Target, a glycerol acyltransferase from Nevskiaceae: MDREDRIAIGAHVPRRQRPLLRRLGRAVLRSFGWRLQVTVPDVPKLVVIAAPHTSNWDFVFGMAAVLALDLDVHWLGKHTLFRGIWGRPLRALGGIAVDRQAAGGVVRQSSDAFVAHEQLIIALAPEGTRSRVARWKRGFYHIATAADVPVLVAYIDYRTRTVGANLLVWPTGDWDRDMRPVFAFYDGVTPKRPADFATEPPLPAPSRATATARR

Starting binder, a nanobody (VHH): QVQLQESGGGLVQPGGSLRLSCAASGFTFGGVFMNWVRQAPGEGREWVSSIHLAKGLTWYADSVKGRFTIARDNVKNTLYLLMDSLKSDDTAVYYCARSVSYSPDGIDEFDSWGQGTQVTVSS

Modelled complex:
């Protein structure tokens, strides 16, 4: 059961409508033996977070999954990635260049984009260090809260060779409560480099042990 | 603090209908998900349906889609499961449960459970 593809995507979820790219994405996943476990709610707008991010292969399999599912996903990348000849292909794959030096700009730009469009998926990685005690950046949560859209929790699990997204959170304003099931879920996911991935500790968690886990 | 009480279970013939209710107290009925989960004797718990109370979005397991309807009454703080075209396979204890998230596979993410109501489908 868990080794088979499971795909359920709501009718109002934005679609790319690119059959050749869909076939390419499926071919990549099949060639590497990867499975999809994806349930996207029937909403026209959502934020997708994707973790763990410990390898450049995470982008390959994540993008292959997006194409295979025919999803119209817009993902945020550092603007320097889009300079030169890589800019056009990355934008064709849904990449949006972001200048992170404009403080608060990503959250405001993303929130404005949700207002301006009737359908939109914005994907991003929770920013942070790769240490075991790092706190996740909360930009995605502020974007989702301001736009009143759900957060779909995506994952890449190298033990099971699965790209999945089944966990949905609708922000209530209480980060710690909303994120508790998210962090518990990610504790069970195997990244390509497990030593580089960590979740935030549960509350309350002040301990000298958390200071020794950074590497 | 959070209390959930199911009712409306009983014995019904195959093809029959039944309405389950879940009376909720101890929290504001709105910004969370409510869920129906069932457990047949000697088996694990199976997710049945979910609803986001404020937004009204609903989800159903494939085994019940088209036959069951989840609904809520935010004034009465009551969750419902309307079950039509019942089969013997639907025989189980039905629980309502609260969560801050939704996942069809994530039963252990529920933070509050009711005591359950028995539904028996037999000829």
């Amino acid at each position: 059961m868990d080794r088979e593809d499971r795909i359920a995507i709501g009718a109002h979820v934005p679609r790319r409508q690119r059959p050749l790219l869909r076939r390419l994405g499926r071919a990549v996943l099949r060639s590497f033996g990867w499975r999809l476990q994806v349930t996207v709610p029937d909403v026209p707008k959502l934020v997708v977070i994707a973790a763990p991010h410990t390898s450049n292969w995470d982008f390959v399999f994540g993008m292959a999954a997006v194409l295979a599912l025919d999803l119209d996903v817009h993902w945020l990348g550092k603007h320097t990635l889009f300079r030169g000849i890589w800019g056009r292909p990355l934008r064709a794959l849904g990449g949006i260049a972001v200048d992170r030096q404009a403080a608060g700009g990503v959250v405001r730009q993303s929130s404005d984009a949700f207002v301006a469009h009737e359908q939109l998926i914005i994907a991003l990685a929770p920013e942070g260090t790769r240490s075991r005690v790092a706190r996740w950046k909360r930009g995605f949560y502020h974007i989702a809260t301001a736009a009143d859209v759900p957060v779909l929790v995506a994952y890449i699990d190298y033990r099971t060779r699965t790209v999945g997204a089944n966990l949905l959170v609708w922000p209530t304003g209480d980060w710690d409560r909303d994120m508790r099931p998210v962090f518990a879920f990610y504790d069970g996911v195997t990244p390509k480099r497990p030593a580089d991935f960590a979740t935030e500790p549960p509350l309350p968690a002040p301990s000298r042990a958390t200071a020794t886990a950074r590497r | 603090q959070v209390q959930l009480q199911e009712s409306g279970g009983g014995l019904v013939q195959p093809g029959g209908s039944l309405r389950l209710s879940c009376a909720a107290s101890g929290f504001t009925f709105g910004g969370v998900f409510m869920n129906w989960v069932r457990q047949a004797p000697g088996e694990g718990r199976e997710w049945v349906s979910s609803i986001h109370l404020a937004k009204g979005l609903t989800w159903y397991a494939d085994s019940v889609k088209g036959r069951f309807t989840i609904a809520r009454d935010n004034v009465k703080n009551t969750l419902y499961l309307l079950m039509d075209s019942l089969k013997s396979d639907d025989t189980a204890v039905y629980y309502c449960a609260r969560s801050v998230s939704y996942s069809p596979d994530g039963i252990d993410e529920f933070d509050s459970w009711g005591q359950g109501t028995q539904v028996t489908v037999s000829s």

The site lay along the target's N166 to V169 strand and the loop residue W170, with charged residues around this largely hydrophobic core. Nanobody residues F33 (CDR1) and W59 (CDR2) rested on target L168, while H52, K55 and L57 (CDR2) gathered around target W170. CDR3 followed the strand and also reached a helix bearing target R177 and P181. Salt bridges joined binder K55 to target D148 and binder D105 to target R6.

Numbering runs sequentially along each chain, without an antibody scheme. All structures and binding outcomes here were computed, reflecting how good an interface looked in prediction, and none was checked by experiment. Each step mutated the best design so far, called the reference, and was compared with it.

The first step paired F33Y with K55R, and computed binding went down. In the reference, F33 lay against target L168, and K55 paired with target D148 while leaning on W170. Both mutations look conservative, but tyrosine adds a hydroxyl and arginine a broader charged head. The variant could not be placed reliably, so it was unclear which change mattered.

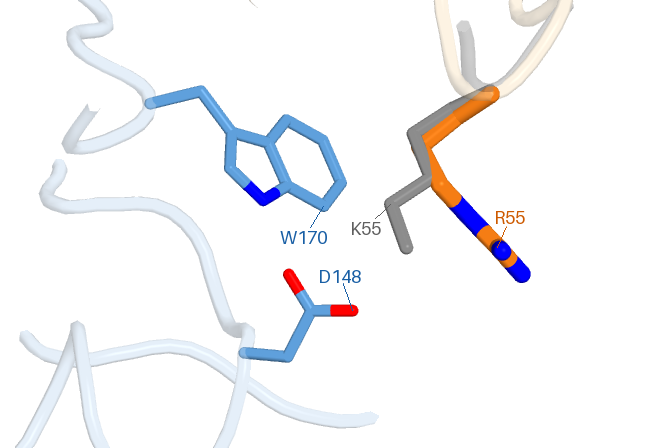
K55R overlaid on the reference pose near target D148 and W170, with the old side chain gray, the new one orange and target residues blue. Each close-up shows one of several predicted models, with close polar atoms joined by dashes; only those that persist from model to model count as bonds in the text.

With V100E and P104T, the design came out behind in the prediction. V100 had sat against target R177 and P181, while P104 only grazed target T39 and N166. Glutamate might seem a natural partner for R177, but no dependable pose supported that pairing. Its charge may have been unwelcome beside the nonpolar P181, or losing proline may have loosened CDR3.

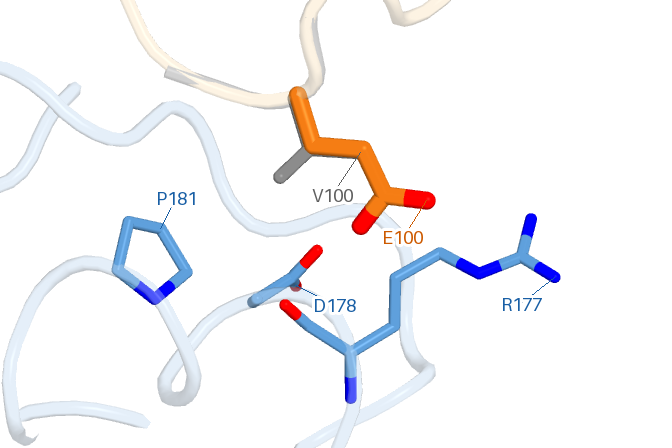
V100E superimposed on the reference pose, with target R177, D178 and P181.

L57F and S101R made the nanobody less likely to bind, by the model. L57 had touched target V43 and W170, and S101 had fitted against target P181. Both replacements were larger, so crowding was a possible cause, though the variant's placement was too uncertain to show it.

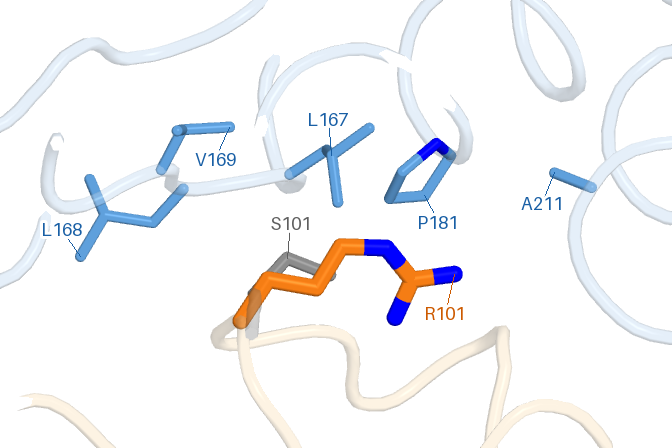
S101R among target L167, L168, V169, P181 and A211.

Next came H52D and D105E, which lowered computed binding. The first exchanged a ring lying on target W170 for a carboxylate, generally a poor partner for an aromatic face. The second kept the charge that had paired with target R6 but lengthened its reach. Without a trustworthy pose, the fate of that salt bridge was unknown.

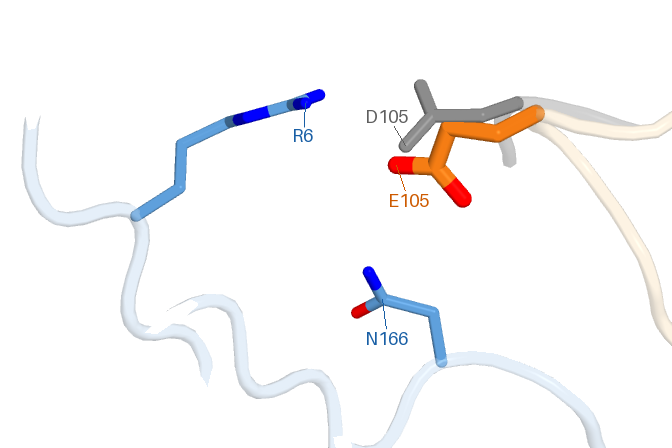
D105E laid onto the reference pose beside target R6 and N166.

The combination of G31R and L57G fell behind in the prediction. G31 had only brushed target T172, whereas L57 had covered target V43 and W170. The step thus put a long, charged side chain where there had been none and stripped away a hydrophobic one. Either could explain why no convincing complex emerged, and the starting design remained the reference.

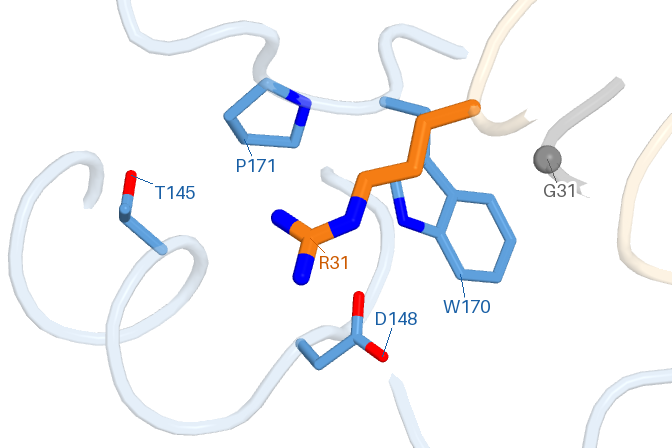
G31R with target T145, D148, W170 and P171.

W59Y and Y102W were tried together, and computed binding went up. Like the tyrosine before it, W102 formed a backbone-to-backbone hydrogen bond with target L168, but its larger ring lay on target T39 where the old one had lain on L168. Y59 only skimmed target P41 and L168, on which W59 had rested. The contacts suggested W102 as the helpful change, although this step did not isolate it. Both mutations entered the reference.

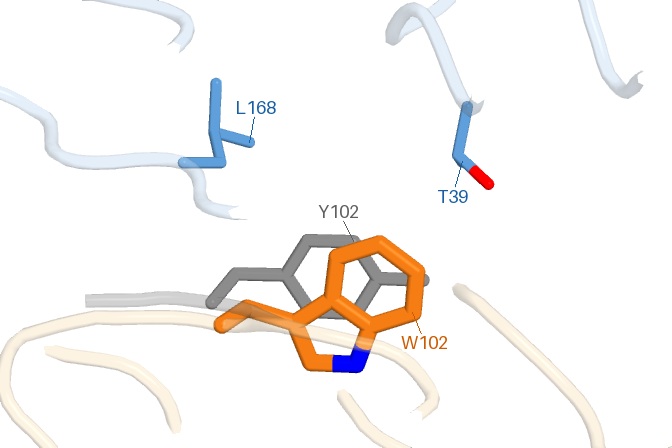
Y102W beside target T39 and L168.

K55Y with W102L sent computed binding sharply down, leaving no reliable pose. Tyrosine could not reproduce the salt bridge from K55 to target D148, however well it might suit the neighbouring W170. Leucine could in principle keep the backbone hydrogen bond at position 102, but it lacked the broad, flat surface that had covered target T39.

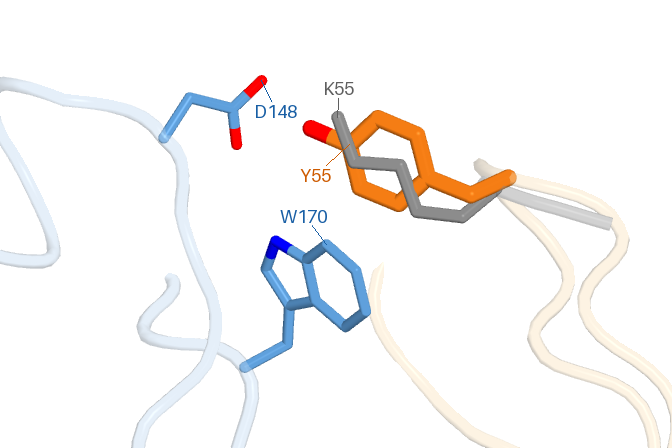
K55Y overlaid on the reference pose, with target D148 and W170.

On its own, P104N left the design far less likely to bind, by the model. In this reference, P104 nestled against target R6 and N166, while the variant had no well-defined position. Proline supplies a nonpolar ring and restricts the backbone, so a flexible, polar asparagine may have cost both the packing and the shape of CDR3.

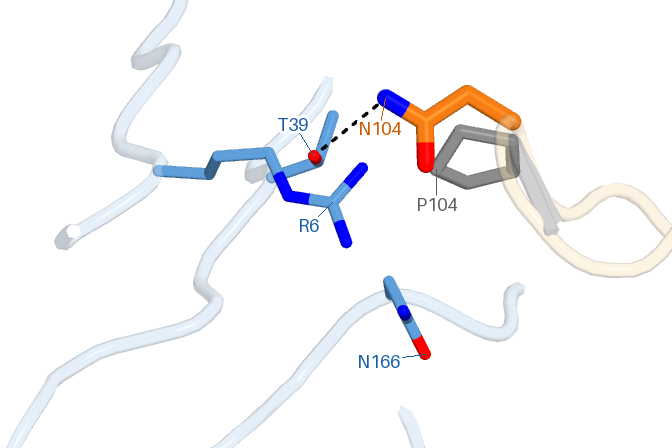
P104N near target R6, T39 and N166.

A step combining H52S, K55R and V100N came out far behind in the prediction. Serine removed a ring from target W170, arginine reshaped the partner of target D148, and asparagine brought a polar amide to where valine had met target R177 and P181. With no credible complex to inspect, the loss could not be divided among them.

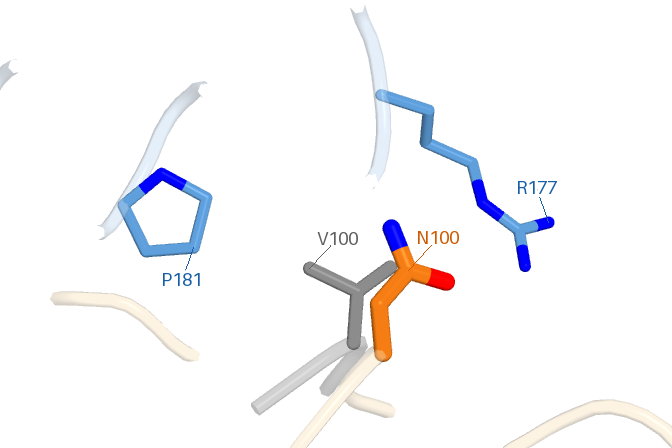
V100N placed on the reference pose next to target R177 and P181.

Under S101F, W102M and G106R, computed binding dropped steeply. Phenylalanine needed much more room than the serine beside target P181, and methionine replaced the rigid ring on target T39 with a flexible chain. G106 had made no lasting contact. The pose was unresolved, so crowding at 101 and lost coverage at 102 remained only possibilities.

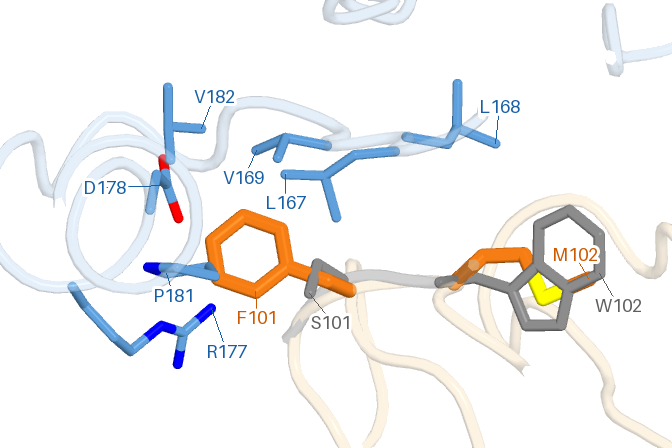
S101F and W102M overlaid on the reference pose, with target residues including L167, L168, R177 and P181.

G31N, S103I and F110V put the design far ahead in the prediction. Where glycine had hardly reached target T172, N31 lay against target W170 and hydrogen-bonded to the backbone of P171. S103 had touched target L167 and hydrogen-bonded to the backbone of N166. I103 gave up that bond and packed against N166, L167 and F185, a mostly hydrophobic patch suited to isoleucine. Position 110 had no steady contact before or after.

The pose also shifted, bringing binder F33 onto target W170 and binder W102 onto target L168, while binder D105 lost a hydrogen bond to target N166. The added packing plausibly outweighed the lost bonds, and all three mutations were carried forward.

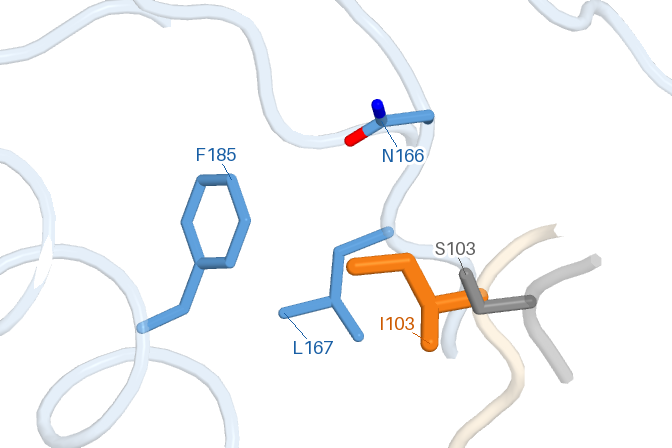
S103I with target N166, L167 and F185.

The single mutation I107Y drove computed binding far down. I107 had made only glancing contact with target A211, and the variant could not be positioned with confidence. The contacts did not explain so large an effect.

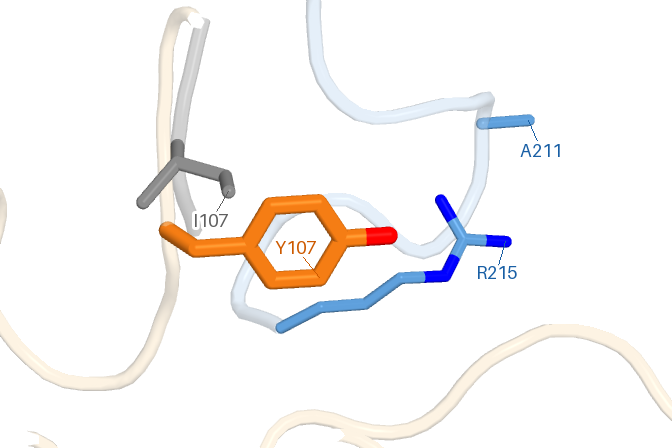
I107Y near target A211 and R215.

When K55R was paired with D105Q, the nanobody became much less likely to bind, by the model. Both salt bridges were affected: glutamine removed the charge facing target R6, and arginine changed the shape of the group facing target D148. No dependable pose resulted. K55R had now appeared in three losing variants, but never alone, so its own cost was unknown.

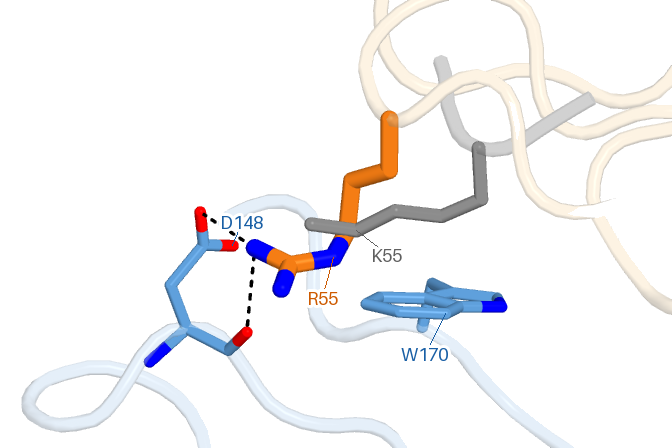
K55R alongside target D148 and W170.

G106R together with D108T raised computed binding and gave a new reference. G106 had brushed target T210, and R106 instead grazed F185. T108 lightly touched target L167 and P181, where aspartate had made no steady contact. As the pose shifted, binder E109 moved from target P181 to R180. Such light contacts suggested that the benefit came from how the loop sat. G106R had earlier been part of a losing trio, which shows how little a combined result says about each member.

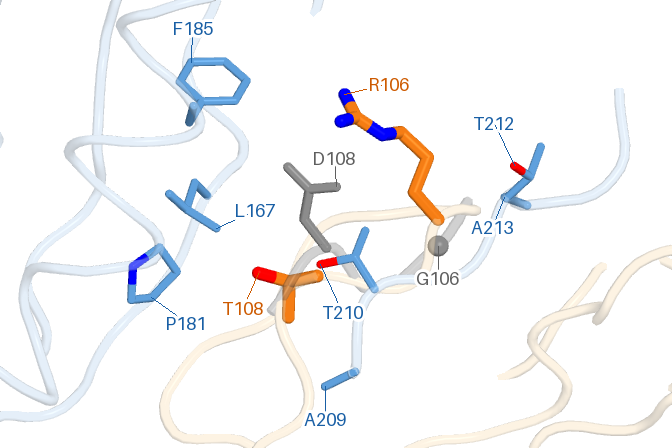
G106R and D108T, with target residues including L167, P181, F185 and T210.

N31D followed and came out far behind in the prediction. N31 had rested on target W170 and hydrogen-bonded to the backbone of P171. D31 lost these contacts and placed a negative charge near target D148, while binder E109 regained contact with target P181. Aspartate is about the size of asparagine, but its charged side chain cannot donate a hydrogen bond, so the lost bond and repulsion were the likely causes.

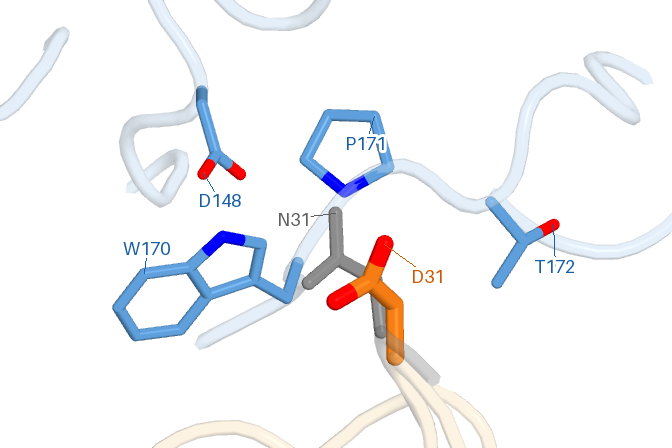
N31D among target D148, W170, P171 and T172.

After P104Y and V110L, computed binding went down by a wide margin. P104 had lain against target T39 and N166, whereas V110 had no persistent contact. The variant gave no reliable structure and the mutations were not separated, but the result agreed with P104N in suggesting a need for the compact, rigid proline.

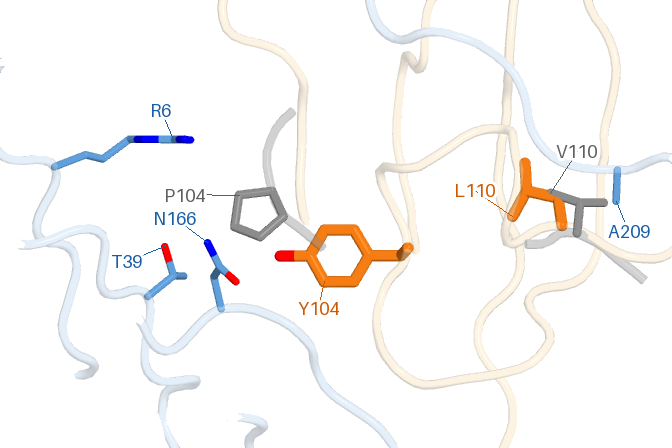
P104Y and V110L superimposed on the reference pose, with target R6, T39, N166 and A209.

H52R alone made the design far less likely to bind, by the model. H52 had sat on target W170, and although arginine often stacks well on tryptophan, no convincing pose appeared here. With binder N31, F33 and K55 also around that ring, there may have been little room for a longer side chain or another positive charge.

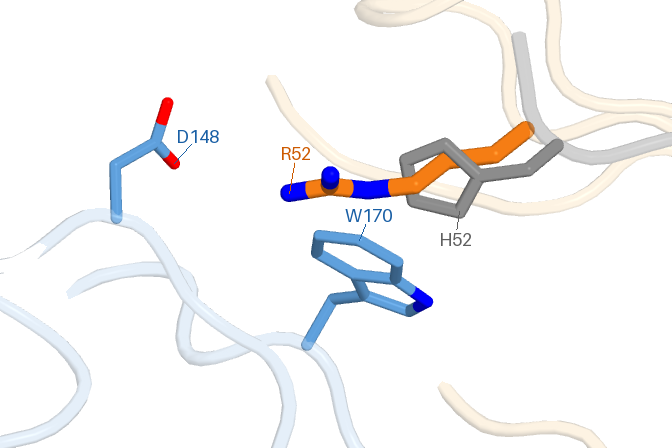
H52R next to target D148 and W170.

Y59W restored the starting residue, and the design came out ahead in the prediction. Y59 had only skimmed target P41 and L168, whereas W59 settled onto L168 as the pose shifted. The larger ring probably covered the leucine better. This also supported, without proving, the idea that Y102W had driven the earlier paired gain. The mutation was kept.

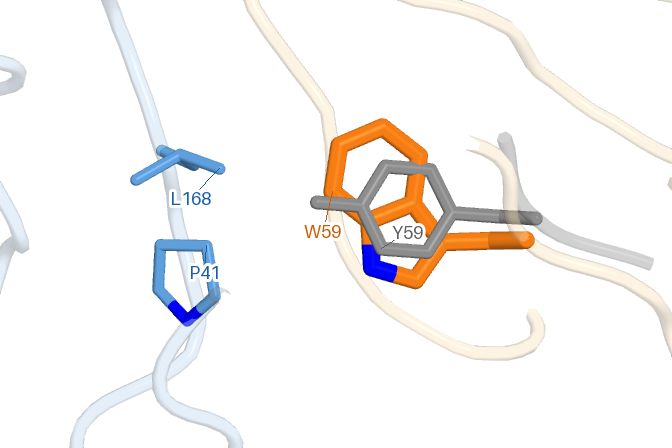
Y59W beside target P41 and L168.

That variant was the best overall, far ahead of the start in the prediction and with a confidently modelled interface. It carried G31N, Y102W, S103I, G106R, D108T and F110V.

Final sequence: QVQLQESGGGLVQPGGSLRLSCAASGFTFGNVFMNWVRQAPGEGREWVSSIHLAKGLTWYADSVKGRFTIARDNVKNTLYLLMDSLKSDDTAVYYCARSVSWIPDRITEVDSWGQGTQVTVSS

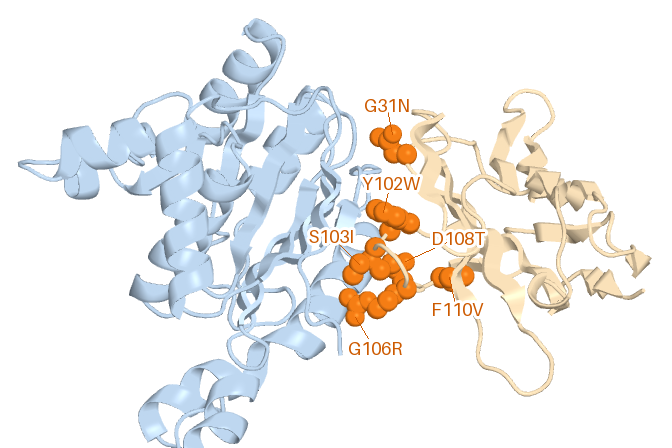
The final complex, with the target pale blue, the nanobody pale orange and side chains that differ from the start as orange spheres.

For this target, the predictions favored a binder that enclosed W170 and covered L168. Binder N31, F33, H52, K55 and L57 surrounded the tryptophan, and the aromatic rings of F33, W59 and W102 lay on the leucine. Single mutations supported a neutral amide over an acid at 31, histidine over arginine at 52, and tryptophan over tyrosine at 59.

In CDR3, the favored arrangement had small residues at 100 and 101 against target P181, a broad ring at 102 with its backbone bonded to target L168, a hydrophobic side chain at 103 reaching target L167 and F185, and proline at 104. Around this core, binder K55, D105 and D111 formed salt bridges with target D148, R6 and R177, respectively, although binder R98 remained close to the like-charged R177. Apart from the proline, these preferences rested on combined mutations and modelled contacts.

The predictions argued most clearly against a negative charge at 31 near target D148, replacing P104, and putting arginine at 52 or tyrosine at 107. More tentatively, they disfavored polar residues at 100, bulk at 101 and changes to the salt-bridging K55 and D105.